The target is ribosomal RNA large subunit methyltransferase H from Acidobacteriaceae.

Target sequence: MAIQVTLLSVRPGAAHHPSLEAVAQDYLQRCGKTLPSTARVFRTEKMLMEFINDEKRAGAALFWIADLGGKSLDSIAFAERIREARDNGIRRLMLAIGPADGWSDEARKSADLRISLGAMTLPHELAWLVLSEQIYRASTILQGHPYHLGH

Starting minibinder sequence: SKSSSSKSKKDEKKVKELLKKQQKEPGINSKKFEKLAEELLEVLVSSGLSISYMLDIIRAFLAILRGEGPLDIDEILN

In silico complex, binder last:
């Protein structure tokens, strides 16, 4: 069974950046059936946490957050964590980028893993693009595609 | 009628400049690296660059973040 990934973001305010959204969607679409991936944006952390809680009640799901104090993982280690979750029966992995002010204590306590993929000091929108690419890169590692080995 | 986009060429030049500067920074924890990343974002947000070109930019930026260097930015981004 494939594990589904949802990349989540807390972005208050109105304007999206369509060109950046298109790039992120391109990475997520490239994941294909190996690692089906989508994105969701929430206006507040509260709305995001309500979604997380609903998903965990609906089935086997993990909530990972991108956080400055998170565990530093390279791309191989990140892909291995996803493989382990899949092999343990997890159906959905929710990876979230928090609000600009950082995660609340509630969110950090609720997280199943706090990670850093080298994105945490970046502007929010650039961090989102980086994480989109890292999810795609993980999909290529899981399927043995040479993307990770090439430049 | 065909016309060259001066904004697109200006944006490409600025992105290359920023990436060259970023790979001279010793690590992603420096405030100078963060400031350059903010400048890069400002260009990307306002640009009309193709998705294909943006993907190349992101790959180059990630190689810099991982300390893979030095990159030939002019070759990678043509």
């Amino acid at each position: 069974m494939a594990i589904q990934v949802t990349l989540l973001s807390v972005r208050p305010g109105a304007a999206h950046h369509p060109s950046l959204e298109a790039v992120a969607q391109d990475y997520l679409q490239r994941c294909g059936k190996t690692l089906p991936s989508t994105a969701r944006v929430f206006r507040t952390e509260k709305m995001l946490m309500e979604f997380i809680n609903d998903e965990k009640r609906a089935g086997a799901a993990l909530f990972w957050i991108a956080d400055l104090g998170g565990k530093s993982l390279d791309s191989i280690a990140f892909a291995e964590r996803i493989r382990e979750a899949r092999d343990n029966g997890i159906r959905r992995l929710m990876l979230a980028i928090g609000p600009a002010d950082g995660w609340s204590d509630e969110a950090r306590k609720s997280a199943d893993l706090r990670i850093s993929l080298g994105a945490m000091t970046l502007p929010h929108e650039l961090a989102w693009l980086v994480l989109s690419e890292q999810i795609y890169r993980a999909s290529t590692i899981l399927q043995g595609h040479p993307y990770h080995l090439g430049h | 009628s065909k016309s060259s986009s001066s904004k697109s060429k200006k944006d490409e030049k600025k992105v290359k400049e920023l990436l060259k500067k970023q790979q001279k920074e010793p690590g992603i924890n420096s405030k100078k690296f963060e400031k350059l990343a903010e400048e890069l974002l400002e260009v990307l947000v306002s640009s009309g660059l193709s998705i294909s070109y943006m993907l190349d930019i992101i790959r180059a930026f990630l190689a810099i973040l991982r300390g893979e260097g030095p990159l030939d930015i002019d070759e990678i981004l043509n």

All complexes described here are computed models, and the binding outcomes drawn from them are predictions rather than measurements.

The first variant makes two edits in binder helix 2, E34→D and V45→G. In the starting design, which serves as the initial baseline, E34 grazes target T121 and V45 rests against target H17 and L20. The variant is a far poorer predicted binder. D34 still only grazes T121, while G45 trades the valine's packing for a backbone hydrogen bond to target S19. Glycine removes nonpolar surface and tends to weaken helices, making it the likelier cause, although the edits are not separated.

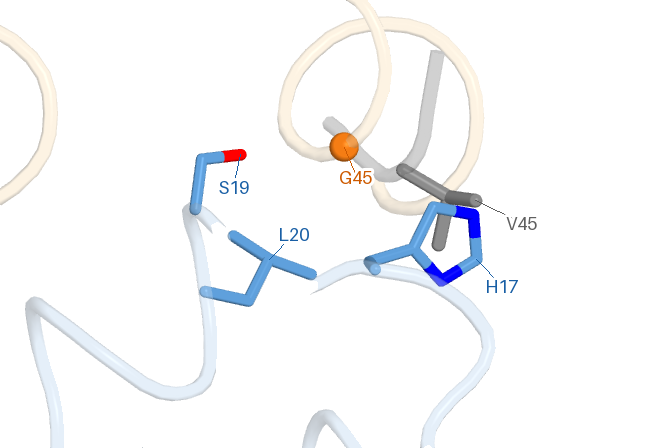
V45→G is shown with the old side chain in gray, the new residue in orange, and target H17, S19 and L20 in blue. Dashes in these pictures mark polar contacts in a single prediction; the text follows the consensus of the predictions, so the two can differ.

L41→M replaces a helix 2 leucine that lies against target P123 and E125. The result is a much poorer predicted binder, with no reliable placement on the target. New contacts therefore cannot be assigned, but the longer, more flexible methionine may not fit the space available.

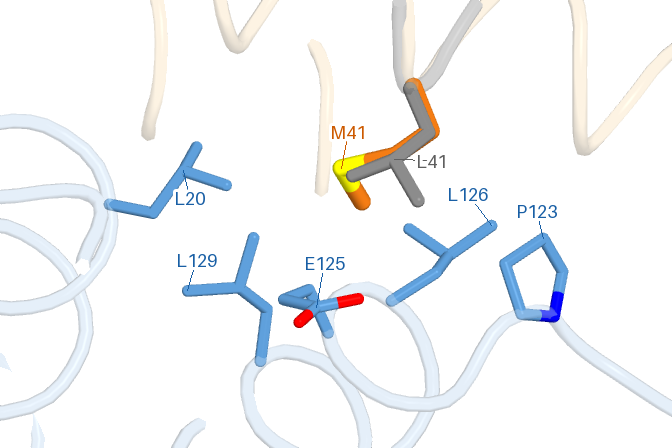
L41→M is shown with target L20, P123, E125 and L126.

One helical turn earlier, A37→F puts an aromatic ring in place of a methyl group that touches target P123. This variant is also a far poorer predicted binder than the baseline. Its bound arrangement is uncertain; plausibly, helix 2 passes too close to the target loop to admit a ring.

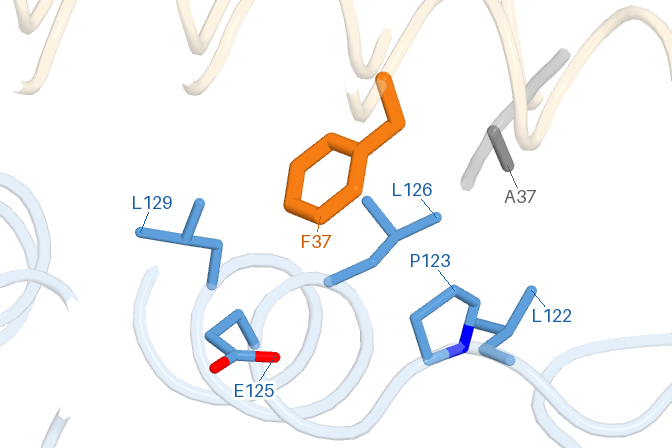
A37→F appears beside target L122, P123, E125 and L126.

In binder helix 3, L55→M changes a residue that contacts target Y27. The edit yields a far better predicted binder and is carried forward in the new baseline. M55 lies along D26, Y27 and R30 of a target helix and makes a backbone hydrogen bond to Y27. Binder I51 also gains contact with target V23, and binder L62 with target Q134. The unbranched methionine probably follows this helical surface more closely than leucine, reaching both the aromatic ring and the nonpolar portions of its charged neighbors.

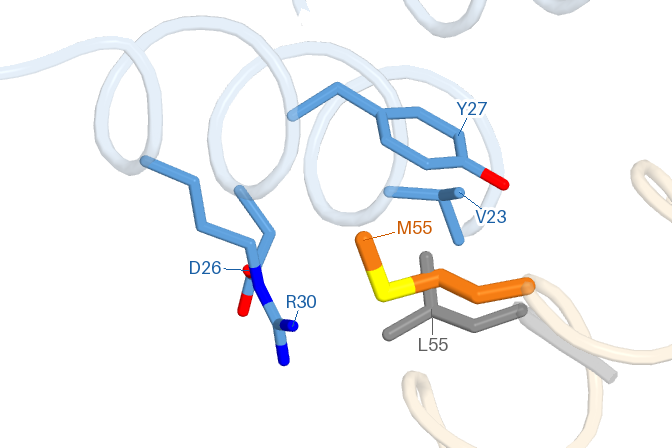
L55→M is drawn with target V23, D26, Y27 and R30.

R59→A shortens a helix 3 arginine that packs against target Y147 and H151, hydrogen bonds to the Y147 backbone and to H151, and sits near the like charge of target R137. Relative to the new baseline, the variant is a poorer predicted binder. A59 only brushes these residues, and binder I51 loses target A22. Any relief of charge repulsion seems insufficient to offset leaving this patch nearly untouched.

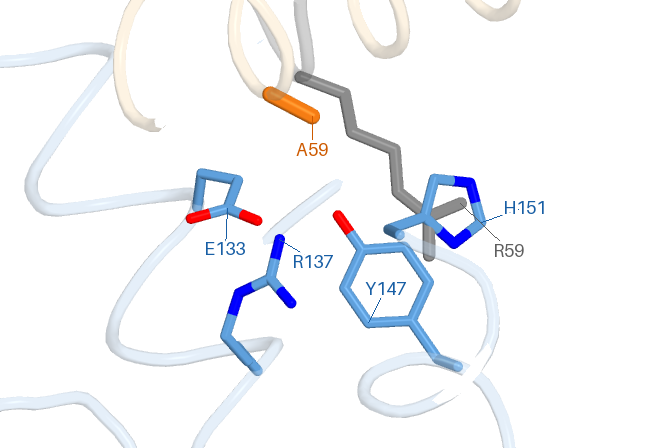
R59→A is shown among target E133, R137, Y147 and H151.

V45→Q introduces a longer, polar side chain where the helix 2 valine meets target H17 and L20. A poorer predicted binder results. Q45 keeps both contacts and adds a hydrogen bond to H17, so the contacts alone do not explain the decline. The cost of immobilizing an amide and removing it from water may exceed what the bond returns.

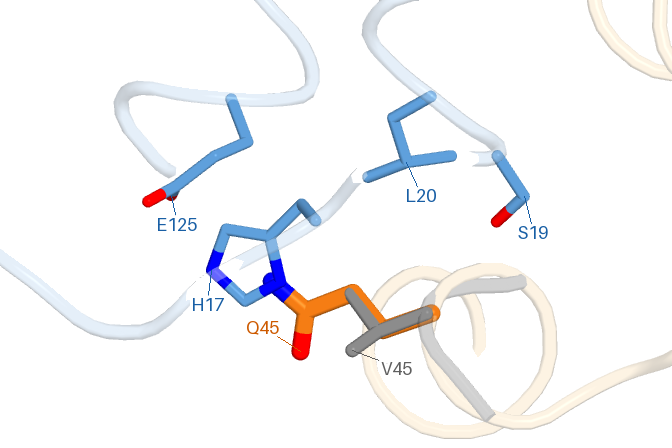
V45→Q appears with target H17, S19, L20 and E125.

L65→Y and R66→M are made together in helix 3, where L65 touches target L122 and R66 hydrogen bonds to target Q134 near the positive charge of target R137. The pair produces a far poorer predicted binder. The binder shifts on the target, neither new residue holds a stable contact, and binder L41 and I51 lose some of their packing. The changed helix surface may favor a different placement, but this variant alone cannot assign the effect to either edit.

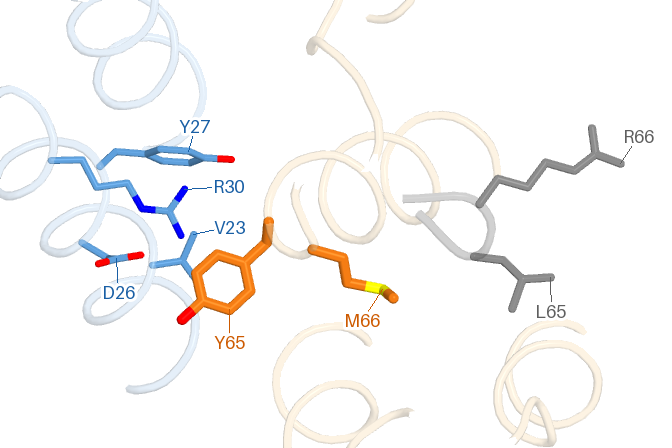
L65→Y and R66→M are shown with target V23, D26, Y27 and R30, with the old binder superimposed on the new pose.

L65→Y is next made alone, replacing the leucine against target L122 while retaining binder R66. As a predicted binder, the variant is about equal to the baseline, and the edit is not kept. Y65 spreads across target L117, G118, M120 and L122 and hydrogen bonds to the backbones of G118 and M120, yet these contacts bring no evident benefit. Because tyrosine is tolerated by itself, the preceding decline probably stems from R66→M or from the combination.

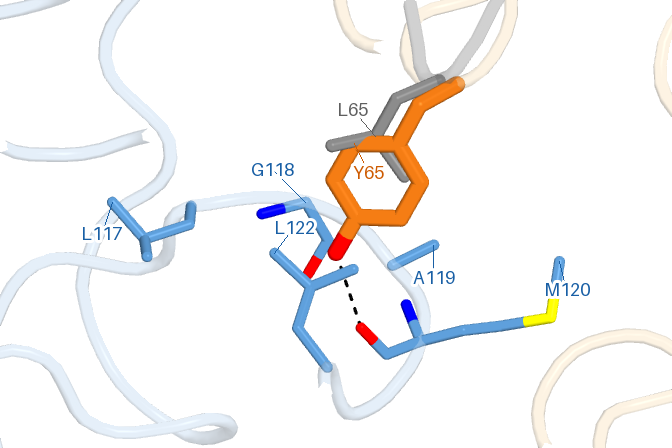
L65→Y is drawn beside target L117, G118, M120 and L122.

A37→W places the largest side chain at the helix 2 position facing target P123. The variant is a much poorer predicted binder. W37 reaches target L20, P123, E125 and L126, but binder L41 loses P123 and E125, and binder I58 loses target Y27. The indole appears to gain its contacts by displacing existing packing, consistent with limited room at position 37.

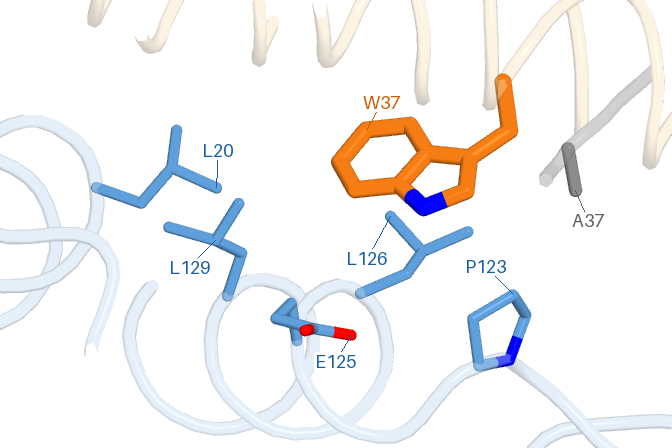
A37→W is shown with target L20, P123, E125 and L126.

Another variant combines L41→F, at the helix 2 leucine contacting target P123 and E125, with L65→Y, at the helix 3 leucine contacting target L122. It is a far poorer predicted binder, and the model does not settle on a bound position. Since L65→Y alone makes little difference, suspicion falls on the phenylalanine, which, like methionine, may take up too much space at position 41.

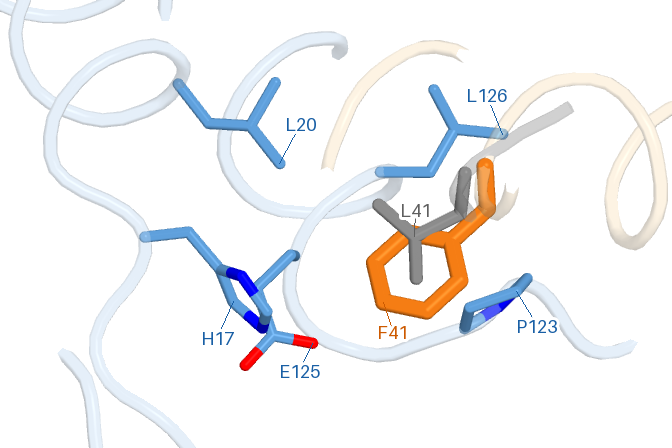
L41→F appears with target H17, L20, P123, E125 and L126.

A37→T and L40→I introduce β-branched residues into helix 2, where A37 sits against target P123 and L40 lightly touches target L126. Together they give a poorer predicted binder. T37 retains P123, but I40 has no persistent target contact. In helix 3, binder R59 loses its hydrogen bond to target H151, while binder F61 and L62 lose target V130 and Q134, respectively. These distant losses suggest a change in how the helices are seated, which either edit could cause.

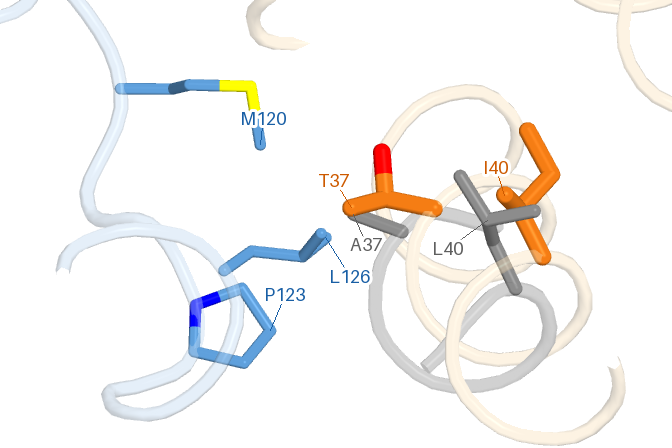
A37→T and L40→I are drawn with target M120, P123 and L126.

A37→F is tested again, now on the baseline containing M55, in which the alanine still contacts target P123. Once more the outcome is a far poorer predicted binder without a dependable bound arrangement. Better packing by helix 3 apparently cannot compensate for a bulky ring at this position in helix 2.

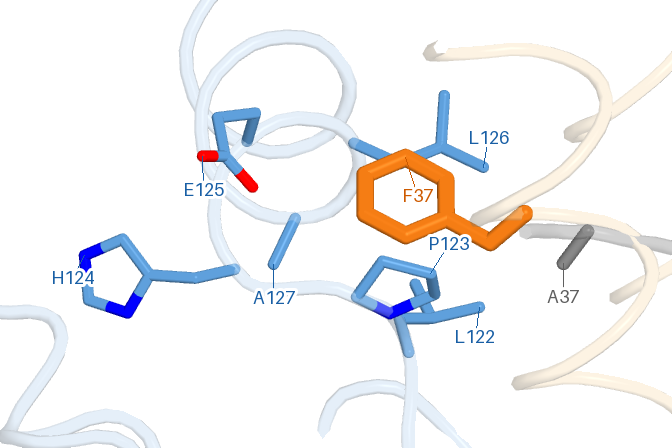
A37→F is shown near target L122, P123, H124 and L126, with the variant superimposed on the earlier design's pose.

L41→V and R59→V shorten one side chain in each contacting helix. L41 lies against target P123 and E125, while R59 packs and hydrogen bonds at target Y147 and H151, close to target R137. This variant is a better predicted binder, and both edits join M55 in the baseline. V41 keeps the leucine's partners and adds target L126, which binder L40 now also packs against. V59 retains contact with H151, although binder I58 and L62 lose target Y27 and Q134, respectively. The smaller residue at 41 may let helix 2 sit closer, and valine at 59 may remove repulsion while preserving packing that alanine cannot supply. Neither edit is tested alone, so the gain belongs to the pair.

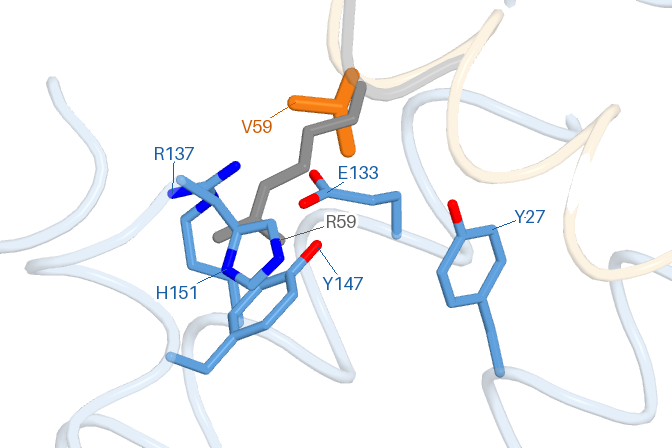
R59→V is shown with target Y27, E133, R137, Y147 and H151.

R66→Q removes the charge from a helix 3 residue that now hydrogen bonds to target S75 and Q134. The variant is neither a better nor a poorer predicted binder to any clear degree, and the baseline keeps arginine. Q66 makes no lasting contact with the target, which suggests that the arginine's hydrogen bonds contribute little overall, perhaps because water competes for the same partners.

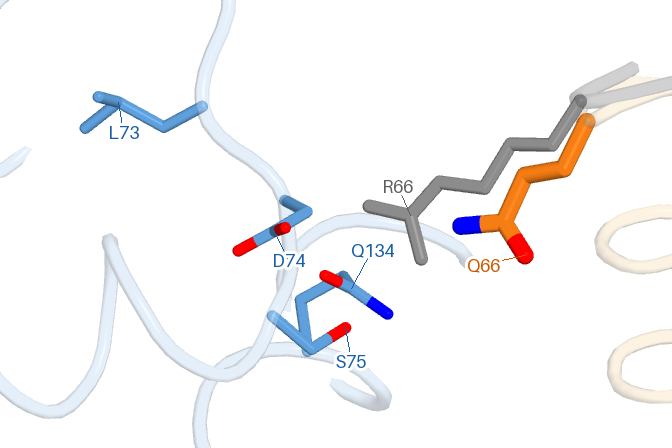
R66→Q appears with target L73, D74, S75 and Q134.

M54→L exchanges one hydrophobic residue for another where helix 3 meets target V23. The result is a comparable predicted binder, so the baseline is unchanged. L54 also rests on V23, and this nonpolar contact seems to be served equally by either shape.

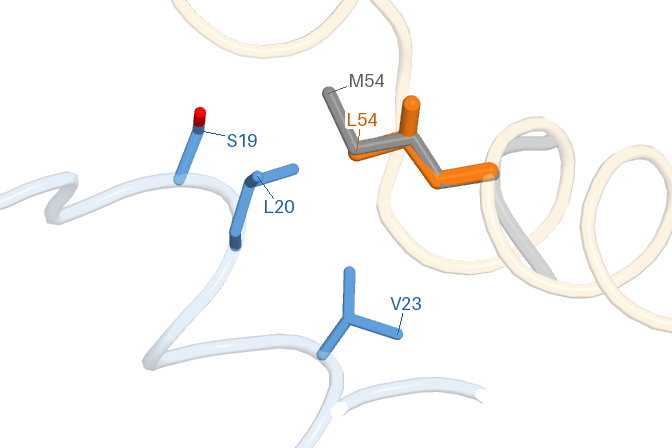
M54→L is drawn with target S19, L20 and V23.

V45→K and M54→E introduce charges at the helix 2 contact with target H17 and L20 and at the helix 3 contact with target V23. The variant is a far poorer predicted binder and is not retained. Its position on the target is too uncertain for contacts to be assigned. Burying charged groups against leucine and valine is probably costly, though the share due to each edit is unknown.

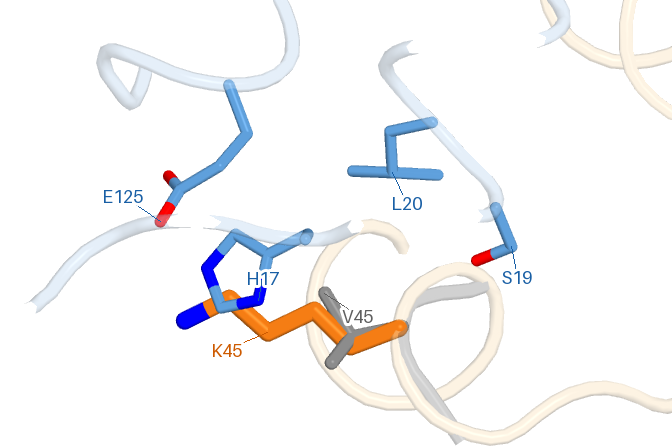
V45→K is shown with target H17, S19, L20 and E125, with the variant overlaid on the earlier design's pose.

The best design overall carries L41→V, L55→M and R59→V. It is a far better predicted binder than the starting design, and its interface is modeled with confidence.

Final sequence: SKSSSSKSKKDEKKVKELLKKQQKEPGINSKKFEKLAEELVEVLVSSGLSISYMMDIIVAFLAILRGEGPLDIDEILN

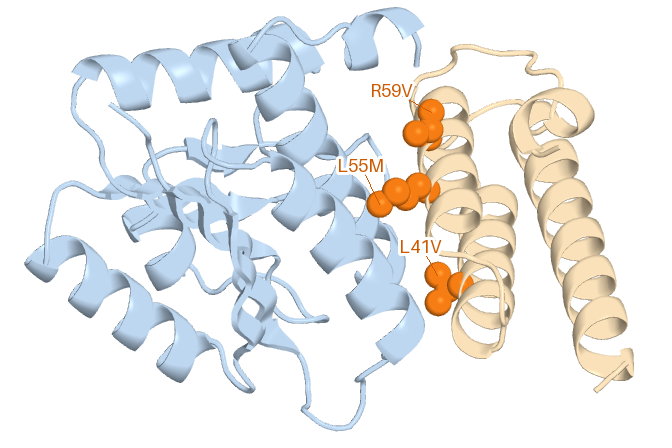
The whole final complex is shown with the target in pale blue, the binder in pale orange, and the side chains changed by L41→V, L55→M and R59→V as orange spheres.

Against this target, the predictions favor a largely hydrophobic face on binder helices 2 and 3, with side chain size matched to each site. Helix 2 does best with compact residues: alanine at 37 against target P123, valine at 41 against target P123, E125 and L126, and valine at 45 against target H17 and L20, with binder L40 also covering L126. Helix 3 benefits from reach at position 55, where methionine spans target D26, Y27 and R30 and provides the only gain traced to a single edit. Valine at 59, against target H151, is favored together with valine at 41.

The remaining packing comes from binder I51 on target A22, V23 and D26, binder I58 on target L129 and E133, and binder F61 on target L122, L126 and V130, none of which is varied, along with two tolerant positions. Binder position 54 accepts methionine or leucine, and 65 accepts leucine or tyrosine. Next to it, position 66 does equally well with polar arginine or glutamine.

The predictions disfavor aromatic residues at binder position 37, methionine and probably phenylalanine at 41, glutamine and probably glycine at 45, and alanine at 59. They also disfavor the paired charges at 45 and 54, T37 with I40, and Y65 with M66. Extra contacts or hydrogen bonds do not reliably improve predicted binding; the favored side chains are nonpolar ones that fit their sites while leaving both helices seated on the target.